# Fitting a nanobody to elongation factor 1-beta

The surface this nanobody covers on elongation factor 1-beta, from a Thermoproteota archaeon, consists almost entirely of beta strands. Leucines lie there among serines, glutamates and arginines, mixing oily, polar and charged chemistry.

Target sequence: MIGMARVLSLYRILVPPEVDLDAVKGAIPSALSEIGVQILEIEEAPLAFGVTAIRILLSAPEEEGVTDRIGEALSSIEGVSSVELERESRQG

Starting nanobody: DVQLVESGGGLVQPGGSLRLSCAASESIFGLGPMAWYRQGPGEQRELVAVIARGGKTEYADSVKGRFTISRDNAKNMVYLLMSNLRPEDTAVYYCNRFEEEPWGQGTQVTVSS

The predicted pose of the binder on its target:
């Protein structure tokens, strides 16, 4: 079997100021556990008006629809107000 | 716009080593993840290695175990240490902030006897 390619993706999620940011960050590994991702980095950056961006760098198997599945999983985390796939690269 | 300047390429024999450098005009800590790409003759640009701000790395299978990406936030430098080089590693190597324009001119690595 030919080795499976991977997709590296940078997601950005927004967290409103009234939401517990640590709870959102803590939920990310669980939300993605069924997708076979490797999480390379989770980091926060304040934006404006108390909104915080969390940027998540992931490595995942290159499978049809994997980036959509990741986006849906992140969107389902309580407190997340938006999810955006900022950039992606295929390794290969 | 951030400026990224690659250097350290050259002609090397198979089995040899090179260290590529990437100098950034801004703090690389603030840029987030950094990556090395390469583009061989007639090929599309491909991701070779990525290093997260926190230091975790990921490598293409073709270079795993032979290449090491690193970053020095104090010097605003990103490096790619290439060992046991093969002719198929011949390419222009680019440093980039993970698929973001603009791309630099790159540095040529040629592995040939």
């Amino acid at each position: 079997m030919i080795g499976m390619a991977r997709v590296l993706s940078l997601y950005r999620i927004l967290v409103p100021p009234e939401v517990d940011l640590d709870a959102v960050k803590g939920a990310i590994p669980s939300a993605l556990s069924e997708i076979g991702v490797q999480i390379l980095e989770i980091e926060e950056a304040p934006l404006a008006f108390g909104v915080t961006a969390i940027r998540i760098l992931l490595s995942a198997p290159e499978e049809e629809g994997v980036t959509d599945r990741i986006g849906e999983a992140l969107s389902s985390i309580e407190g997340v107000s938006s999810v955006e796939l900022e950039r992606e690269s295929r390794q290969g | 716009d951030v400026q990224l300047v690659e250097s350290g390429g050259g002609l090397v024999q198979p089995g040899g080593s090179l260290r590529l450098s990437c100098a950034a005009s801004e703090s690389i800590f603030g840029l987030g993840p950094m990556a090395w790409y390469r583009q061989g003759p007639g090929e599309q640009r491909e991701l070779v290695a990525v290093i997260a701000r926190g230091g975790k790395t990921e490598y293409a299978d073709s270079v795993k175990g032979r290449f090491t990406i690193s970053r020095d936030n104090a010097k605003n430098m990103v490096y790619l240490l290439m060992s046991n080089l093969r002719p198929e590693d011949t390419a222009v190597y680019y440093c980039n902030r993970f698929e973001e324009e603009p791309w630099g001119q790159g540095t040529q690595v040629t592995v040939s006897s």

All structures and binding effects here are computed, with nothing measured in the laboratory. Numbering runs sequentially along each chain, without an antibody scheme. Each variant is compared with the parent sequence, the best design so far. Substitutions are always in the binder, whose binding loops are CDR1, CDR2 and CDR3.

## Phe98Thr

Problem: Does Phe98Thr, exchanging a CDR3 ring for a small polar group, help?

Solution: Predicted binding is reduced. Neither the starting design nor this variant can be placed reliably on the target, so contacts offer no explanation.

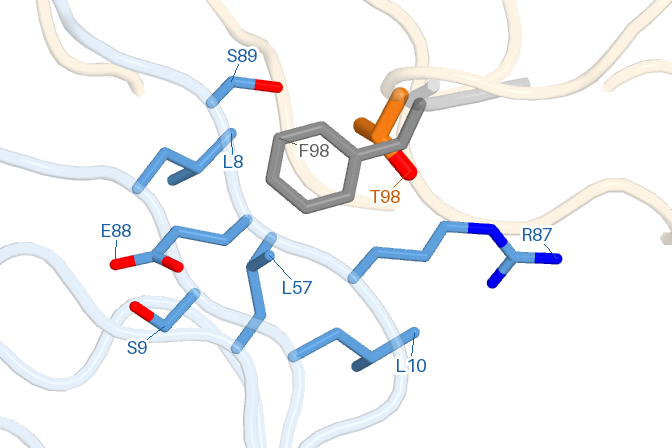
Phe98Thr, with the old side chain gray, the new one orange, and target residues including Leu8, Leu10 and Leu57 blue. Here and below, any dashes link polar atoms that lie close in one sampled model; some don't hold up in repeat predictions, and the text doesn't count them.

## Pro33Tyr and Tyr59Ser

Problem: What follows from Pro33Tyr in CDR1 with Tyr59Ser in CDR2?

Solution: The calculation disfavors the pair. The binder's placement remains uncertain, leaving the cause unknown.

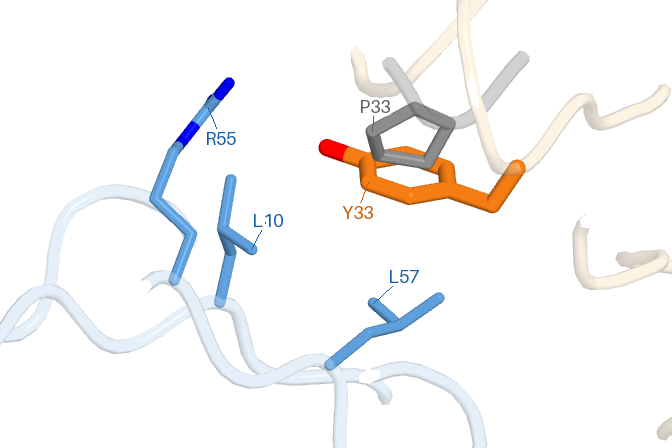
Pro33Tyr beside target Leu10, Arg55 and Leu57.

## Glu58Thr

Problem: How does Glu58Thr, which removes a negative charge from CDR2, fare?

Solution: The modelled interaction gets much stronger, and this variant becomes the parent sequence. A well-defined complex emerges, with Thr58 resting against target Leu40 and hydrogen bonding to target Gln91. Threonine's methyl and hydroxyl groups probably suit these oily and polar neighbors better than a long, charged glutamate.

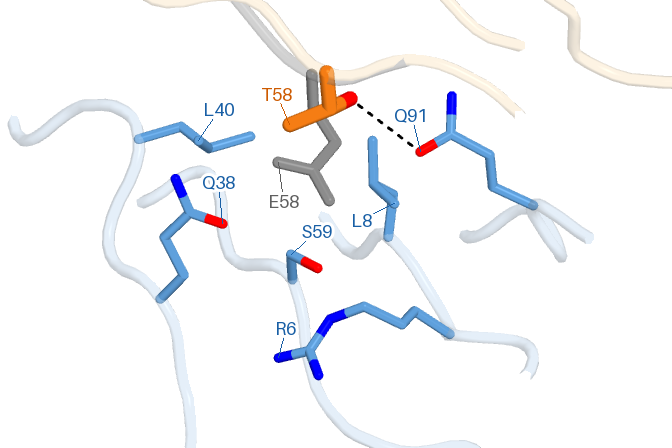
Glu58Thr near target Leu8, Leu40 and Gln91.

## Thr58Ile

Problem: Thr58Ile keeps a branched side chain but makes it wholly nonpolar. What happens?

Solution: It is predicted to impair binding severely, and the complex loses its defined arrangement. Isoleucine cannot make threonine's hydrogen bond to target Gln91, and its extra bulk may also matter.

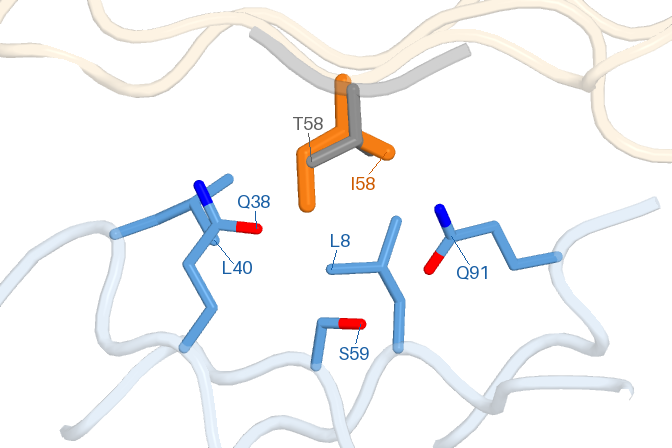
Thr58Ile with target Gln38, Leu40 and Gln91.

## Pro33Gly, Thr58Met and Phe98Trp

Problem: What comes of changing every loop through Pro33Gly, Thr58Met and Phe98Trp?

Solution: The variant is a far poorer predicted binder, with no dependable placement. In the parent sequence, Pro33 touches target Leu57, while Phe98 nestles among target Leu8, Ser9, Leu10, Leu57, Arg87, Glu88 and Ser89. These contacts and Thr58's hydrogen bond are all at stake, so no single substitution can be blamed.

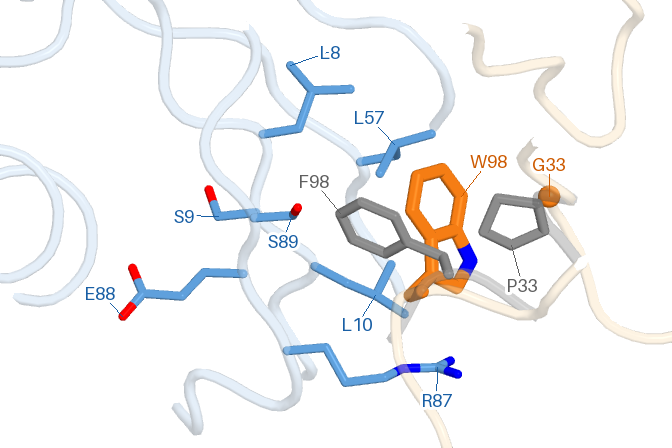
Phe98Trp and Pro33Gly overlaid on the parent's pose, with target Leu8, Leu10 and Leu57.

## Gly54Ser, Thr58Glu and Glu99Leu

Problem: Do Gly54Ser and Thr58Glu in CDR2 help alongside Glu99Leu in CDR3?

Solution: Predicted binding falls sharply, and the arrangement becomes uncertain. Previously, Gly54's backbone hydrogen bonds to target Glu41, and Glu99 to target Ser89. Restoring the unfavorable Glu58 is a plausible cause, though it is not isolated here.

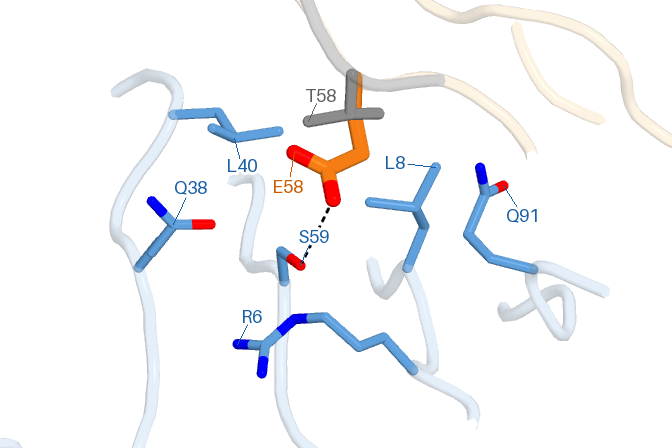
Thr58Glu among target Arg6, Leu40 and Gln91.

## Val50Leu and Thr58Tyr

Problem: Val50Leu and Thr58Tyr both enlarge CDR2 side chains. How does the calculation respond?

Solution: It strongly disfavors them. Leu50 keeps valine's contact with target Leu8 and adds target Leu57. Tyr58 retains threonine's partners and also reaches target Leu8 and Ser59. However, binder Asp61 loses its backbone hydrogen bond with target Gly92, and Phe98 leaves target Glu88. The added bulk may shift the binder, so new contacts need not mean a better fit.

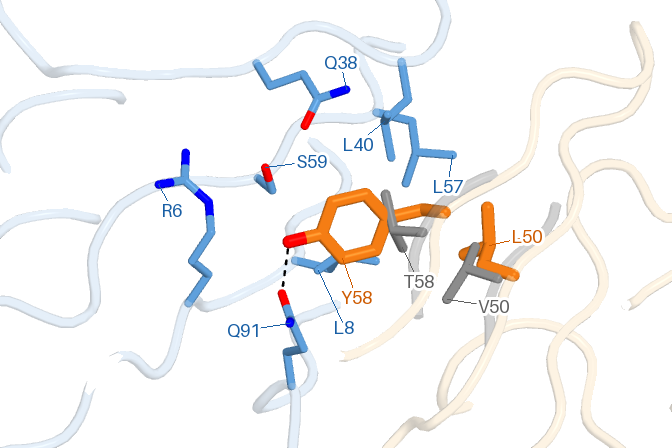
Thr58Tyr and Val50Leu with target Leu8, Leu40, Leu57 and Gln91.

## Ala52Thr and Glu99Gly

Problem: What is the effect of Ala52Thr in CDR2 with Glu99Gly in CDR3?

Solution: Predicted binding is improved, and both enter the parent sequence. Where Ala52 only touches target Glu41, Thr52 also hydrogen bonds to it and reaches target Leu40. Gly99 gives up glutamate's hydrogen bond to target Ser89, but binder framework residue Tyr37 gains one there. These gains may outweigh the loss of binder Lys56's bond to the backbone of target Ile39.

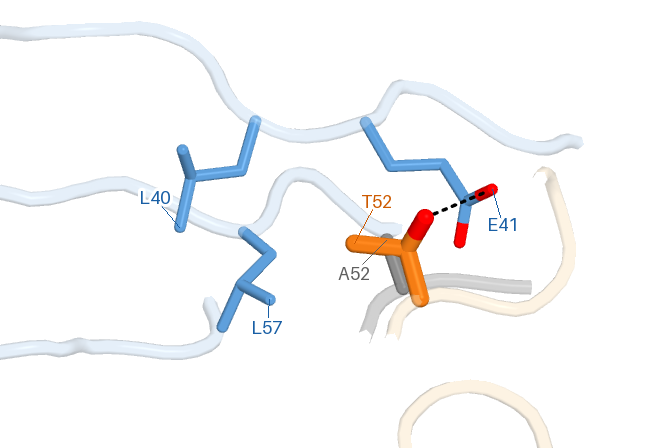
Ala52Thr beside target Leu40, Glu41 and Leu57.

## Pro33Lys, Phe98Tyr and Glu100Tyr

Problem: Pro33Lys adds a charge, while Phe98Tyr and Glu100Tyr put tyrosines in CDR3. What results?

Solution: The modelled interaction gets much weaker, with no settled arrangement. Glu100's salt bridge to target Arg87 is no longer possible, and polar groups at positions 33 and 98 may suit the target's leucines poorly.

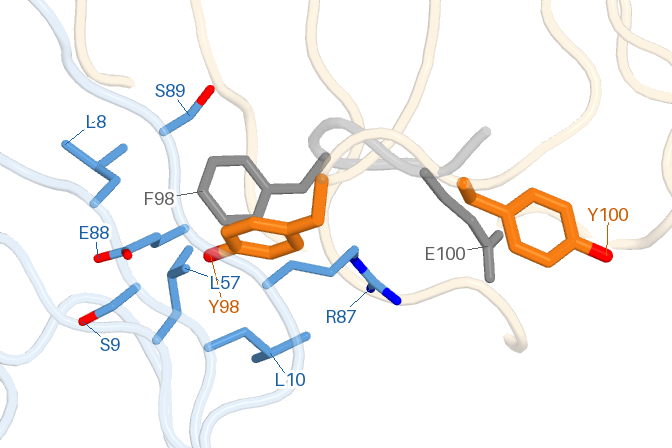
Phe98Tyr and Glu100Tyr overlaid on the parent's pose, with target Leu10, Leu57 and Arg87.

## Val50Gly, Gly54Arg and Phe98Trp

Problem: How does redistributing bulk through Val50Gly, Gly54Arg and Phe98Trp turn out?

Solution: Predicted binding is greatly reduced, and the placement is unreliable. Glycine removes the side chain that meets target Leu8, arginine may disturb the backbone bond to target Glu41, and tryptophan may overfill Phe98's site.

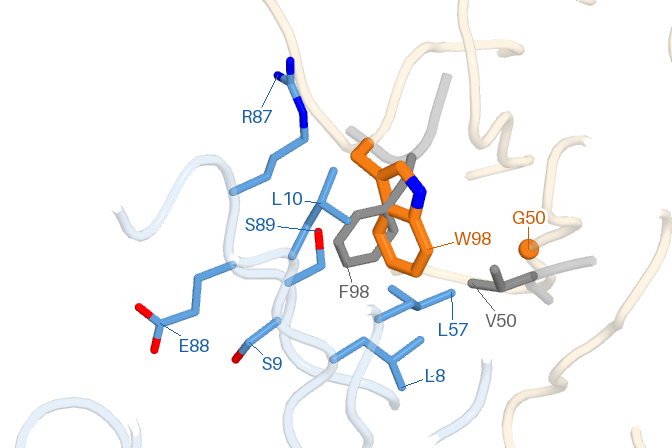
Phe98Trp and Val50Gly near target Leu8, Leu57 and Ser89.

## Phe29Ala, Gly32Thr and Gly54Ser

Problem: What do Phe29Ala and Gly32Thr in CDR1 do together with Gly54Ser?

Solution: They give a better predicted binder, and all are carried forward. Gly32 only grazes target Glu43, whereas Thr32 lies against target Glu41 and Glu43, hydrogen bonds to the former, and bonds through its backbone to target Arg55. Binder positions 52 and 54 lose their hydrogen bonds to target Glu41, and position 29 makes no lasting contact either way. Thr32 may compensate for those losses, but its contribution is not isolated.

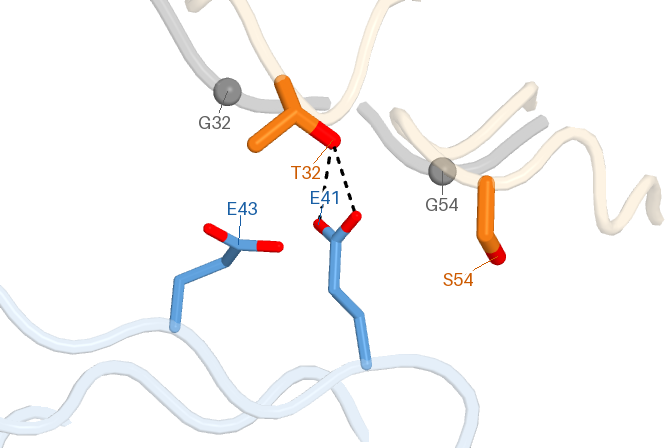
Gly32Thr and Gly54Ser with target Glu41 and Glu43.

## Arg97Pro, Phe98Gln and Gly99Asn

Problem: Does rewriting CDR3 with Arg97Pro, Phe98Gln and Gly99Asn help?

Solution: The variant is heavily disfavored by the calculation and lacks a clear placement. Although Arg97 sits near the like charges of target Arg55 and Arg87, its backbone hydrogen bonds to the latter. Proline may distort that backbone, while glutamine removes Phe98's aromatic surface.

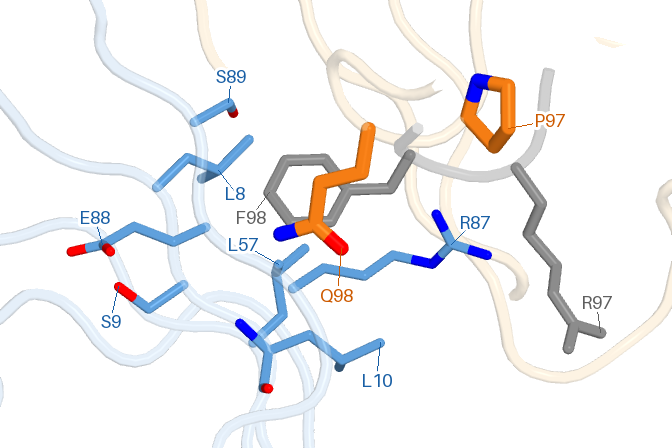
Phe98Gln and Arg97Pro beside target Leu10, Arg87 and Glu88.

## Pro33Leu, Arg97Pro and Phe98Trp

Problem: Pro33Leu, Arg97Pro and Phe98Trp all introduce largely nonpolar residues. Which way does the prediction move?

Solution: Modelled binding weakens greatly, and no reliable complex emerges. Larger residues may crowd target Leu57, which both Pro33 and Phe98 touch, though proline at 97 could also be responsible.

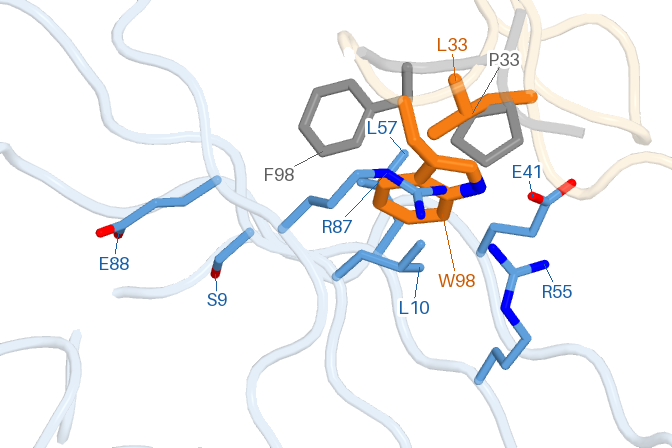
Phe98Trp and Pro33Leu overlaid on the parent's pose, with target Arg55, Leu57 and Arg87.

## Arg97Lys and Phe98Met

Problem: Arg97Lys preserves charge and Phe98Met preserves oiliness. How does the pair fare?

Solution: It is predicted to impair binding greatly, leaving the arrangement unresolved. Flexible methionine may not reproduce the broad contact of Phe98's flat ring, although the lysine's effect cannot be separated.

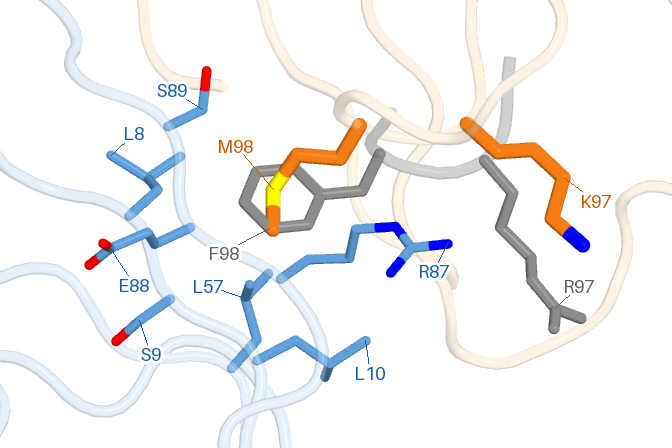
Phe98Met and Arg97Lys among target Leu8, Leu10 and Arg87.

## Thr52Ala

Problem: What happens when Thr52Ala alone restores the starting residue?

Solution: Predicted binding is reduced. Alanine still touches target Glu41 but no longer reaches target Leu40. Thr52 already lacks its hydrogen bond in this parent sequence, so its advantage probably lies in packing.

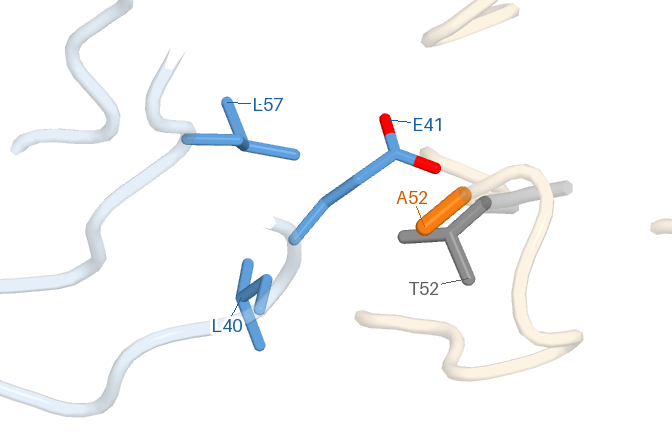
Thr52Ala with target Leu40, Glu41 and Leu57.

## Val50Asn, Thr52Ile and Gly99Ser

Problem: How do Val50Asn, Thr52Ile and Gly99Ser compare with the parent sequence?

Solution: They make a much poorer predicted binder. Asn50 sets a polar amide against target Leu8, Ile52 misses target Leu40 despite its size, and Ser99 only brushes the target. Binder Thr32 and Lys56 also lose contact with target Glu43 and Leu40, respectively, suggesting a wider loss of fit.

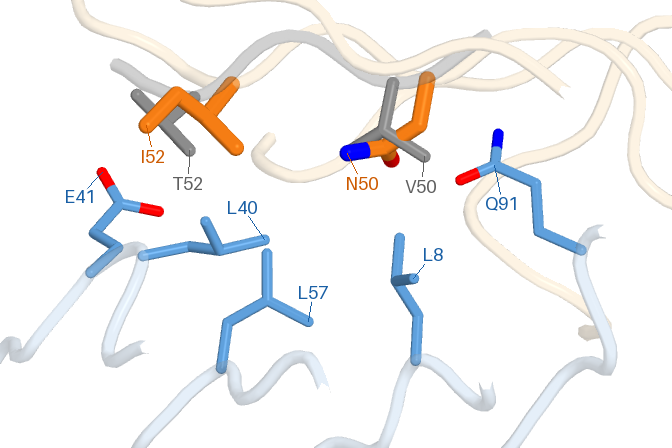
Thr52Ile and Val50Asn near target Leu8, Leu40 and Glu41.

## What this target asks of a binder

The best design carries Phe29Ala, Gly32Thr, Ala52Thr, Gly54Ser, Glu58Thr and Glu99Gly. It is predicted to bind far better than the start, with a confidently modelled interface.

Final nanobody: DVQLVESGGGLVQPGGSLRLSCAASESIAGLTPMAWYRQGPGEQRELVAVITRSGKTTYADSVKGRFTISRDNAKNMVYLLMSNLRPEDTAVYYCNRFGEEPWGQGTQVTVSS

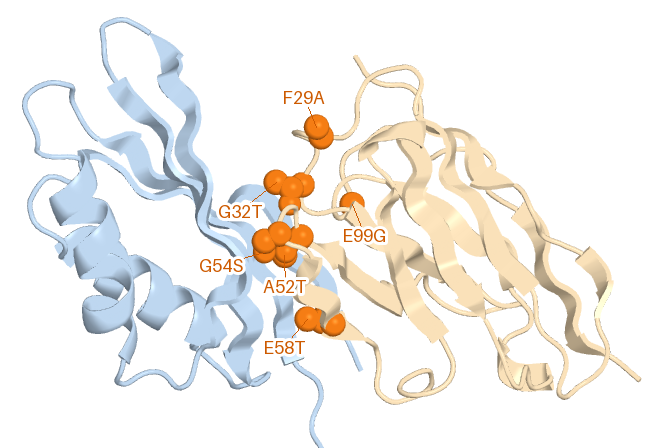
The final complex, with the target pale blue, the binder pale orange and substituted side chains as orange spheres.

The predictions favor small side chains that combine packing with polarity around target Leu40, Glu41 and Gln91. The evidence is clearest for binder Thr58, followed by Thr52, while Thr32 is supported only in combination. They also favor keeping binder Phe98, Pro33 and Val50 against the target's leucines. Polar links complete the modelled interface, joining binder Tyr37, Arg53 and Asp61 to target Ser89, Glu43 and Gly92, respectively.

The calculations argue against glutamate or isoleucine at binder position 58 and alanine at 52. Added bulk at 58 and every tested replacement of Phe98 are also disfavored, though mostly in combinations. Overall, this surface appears to reward well-matched size and polarity more than extra contact.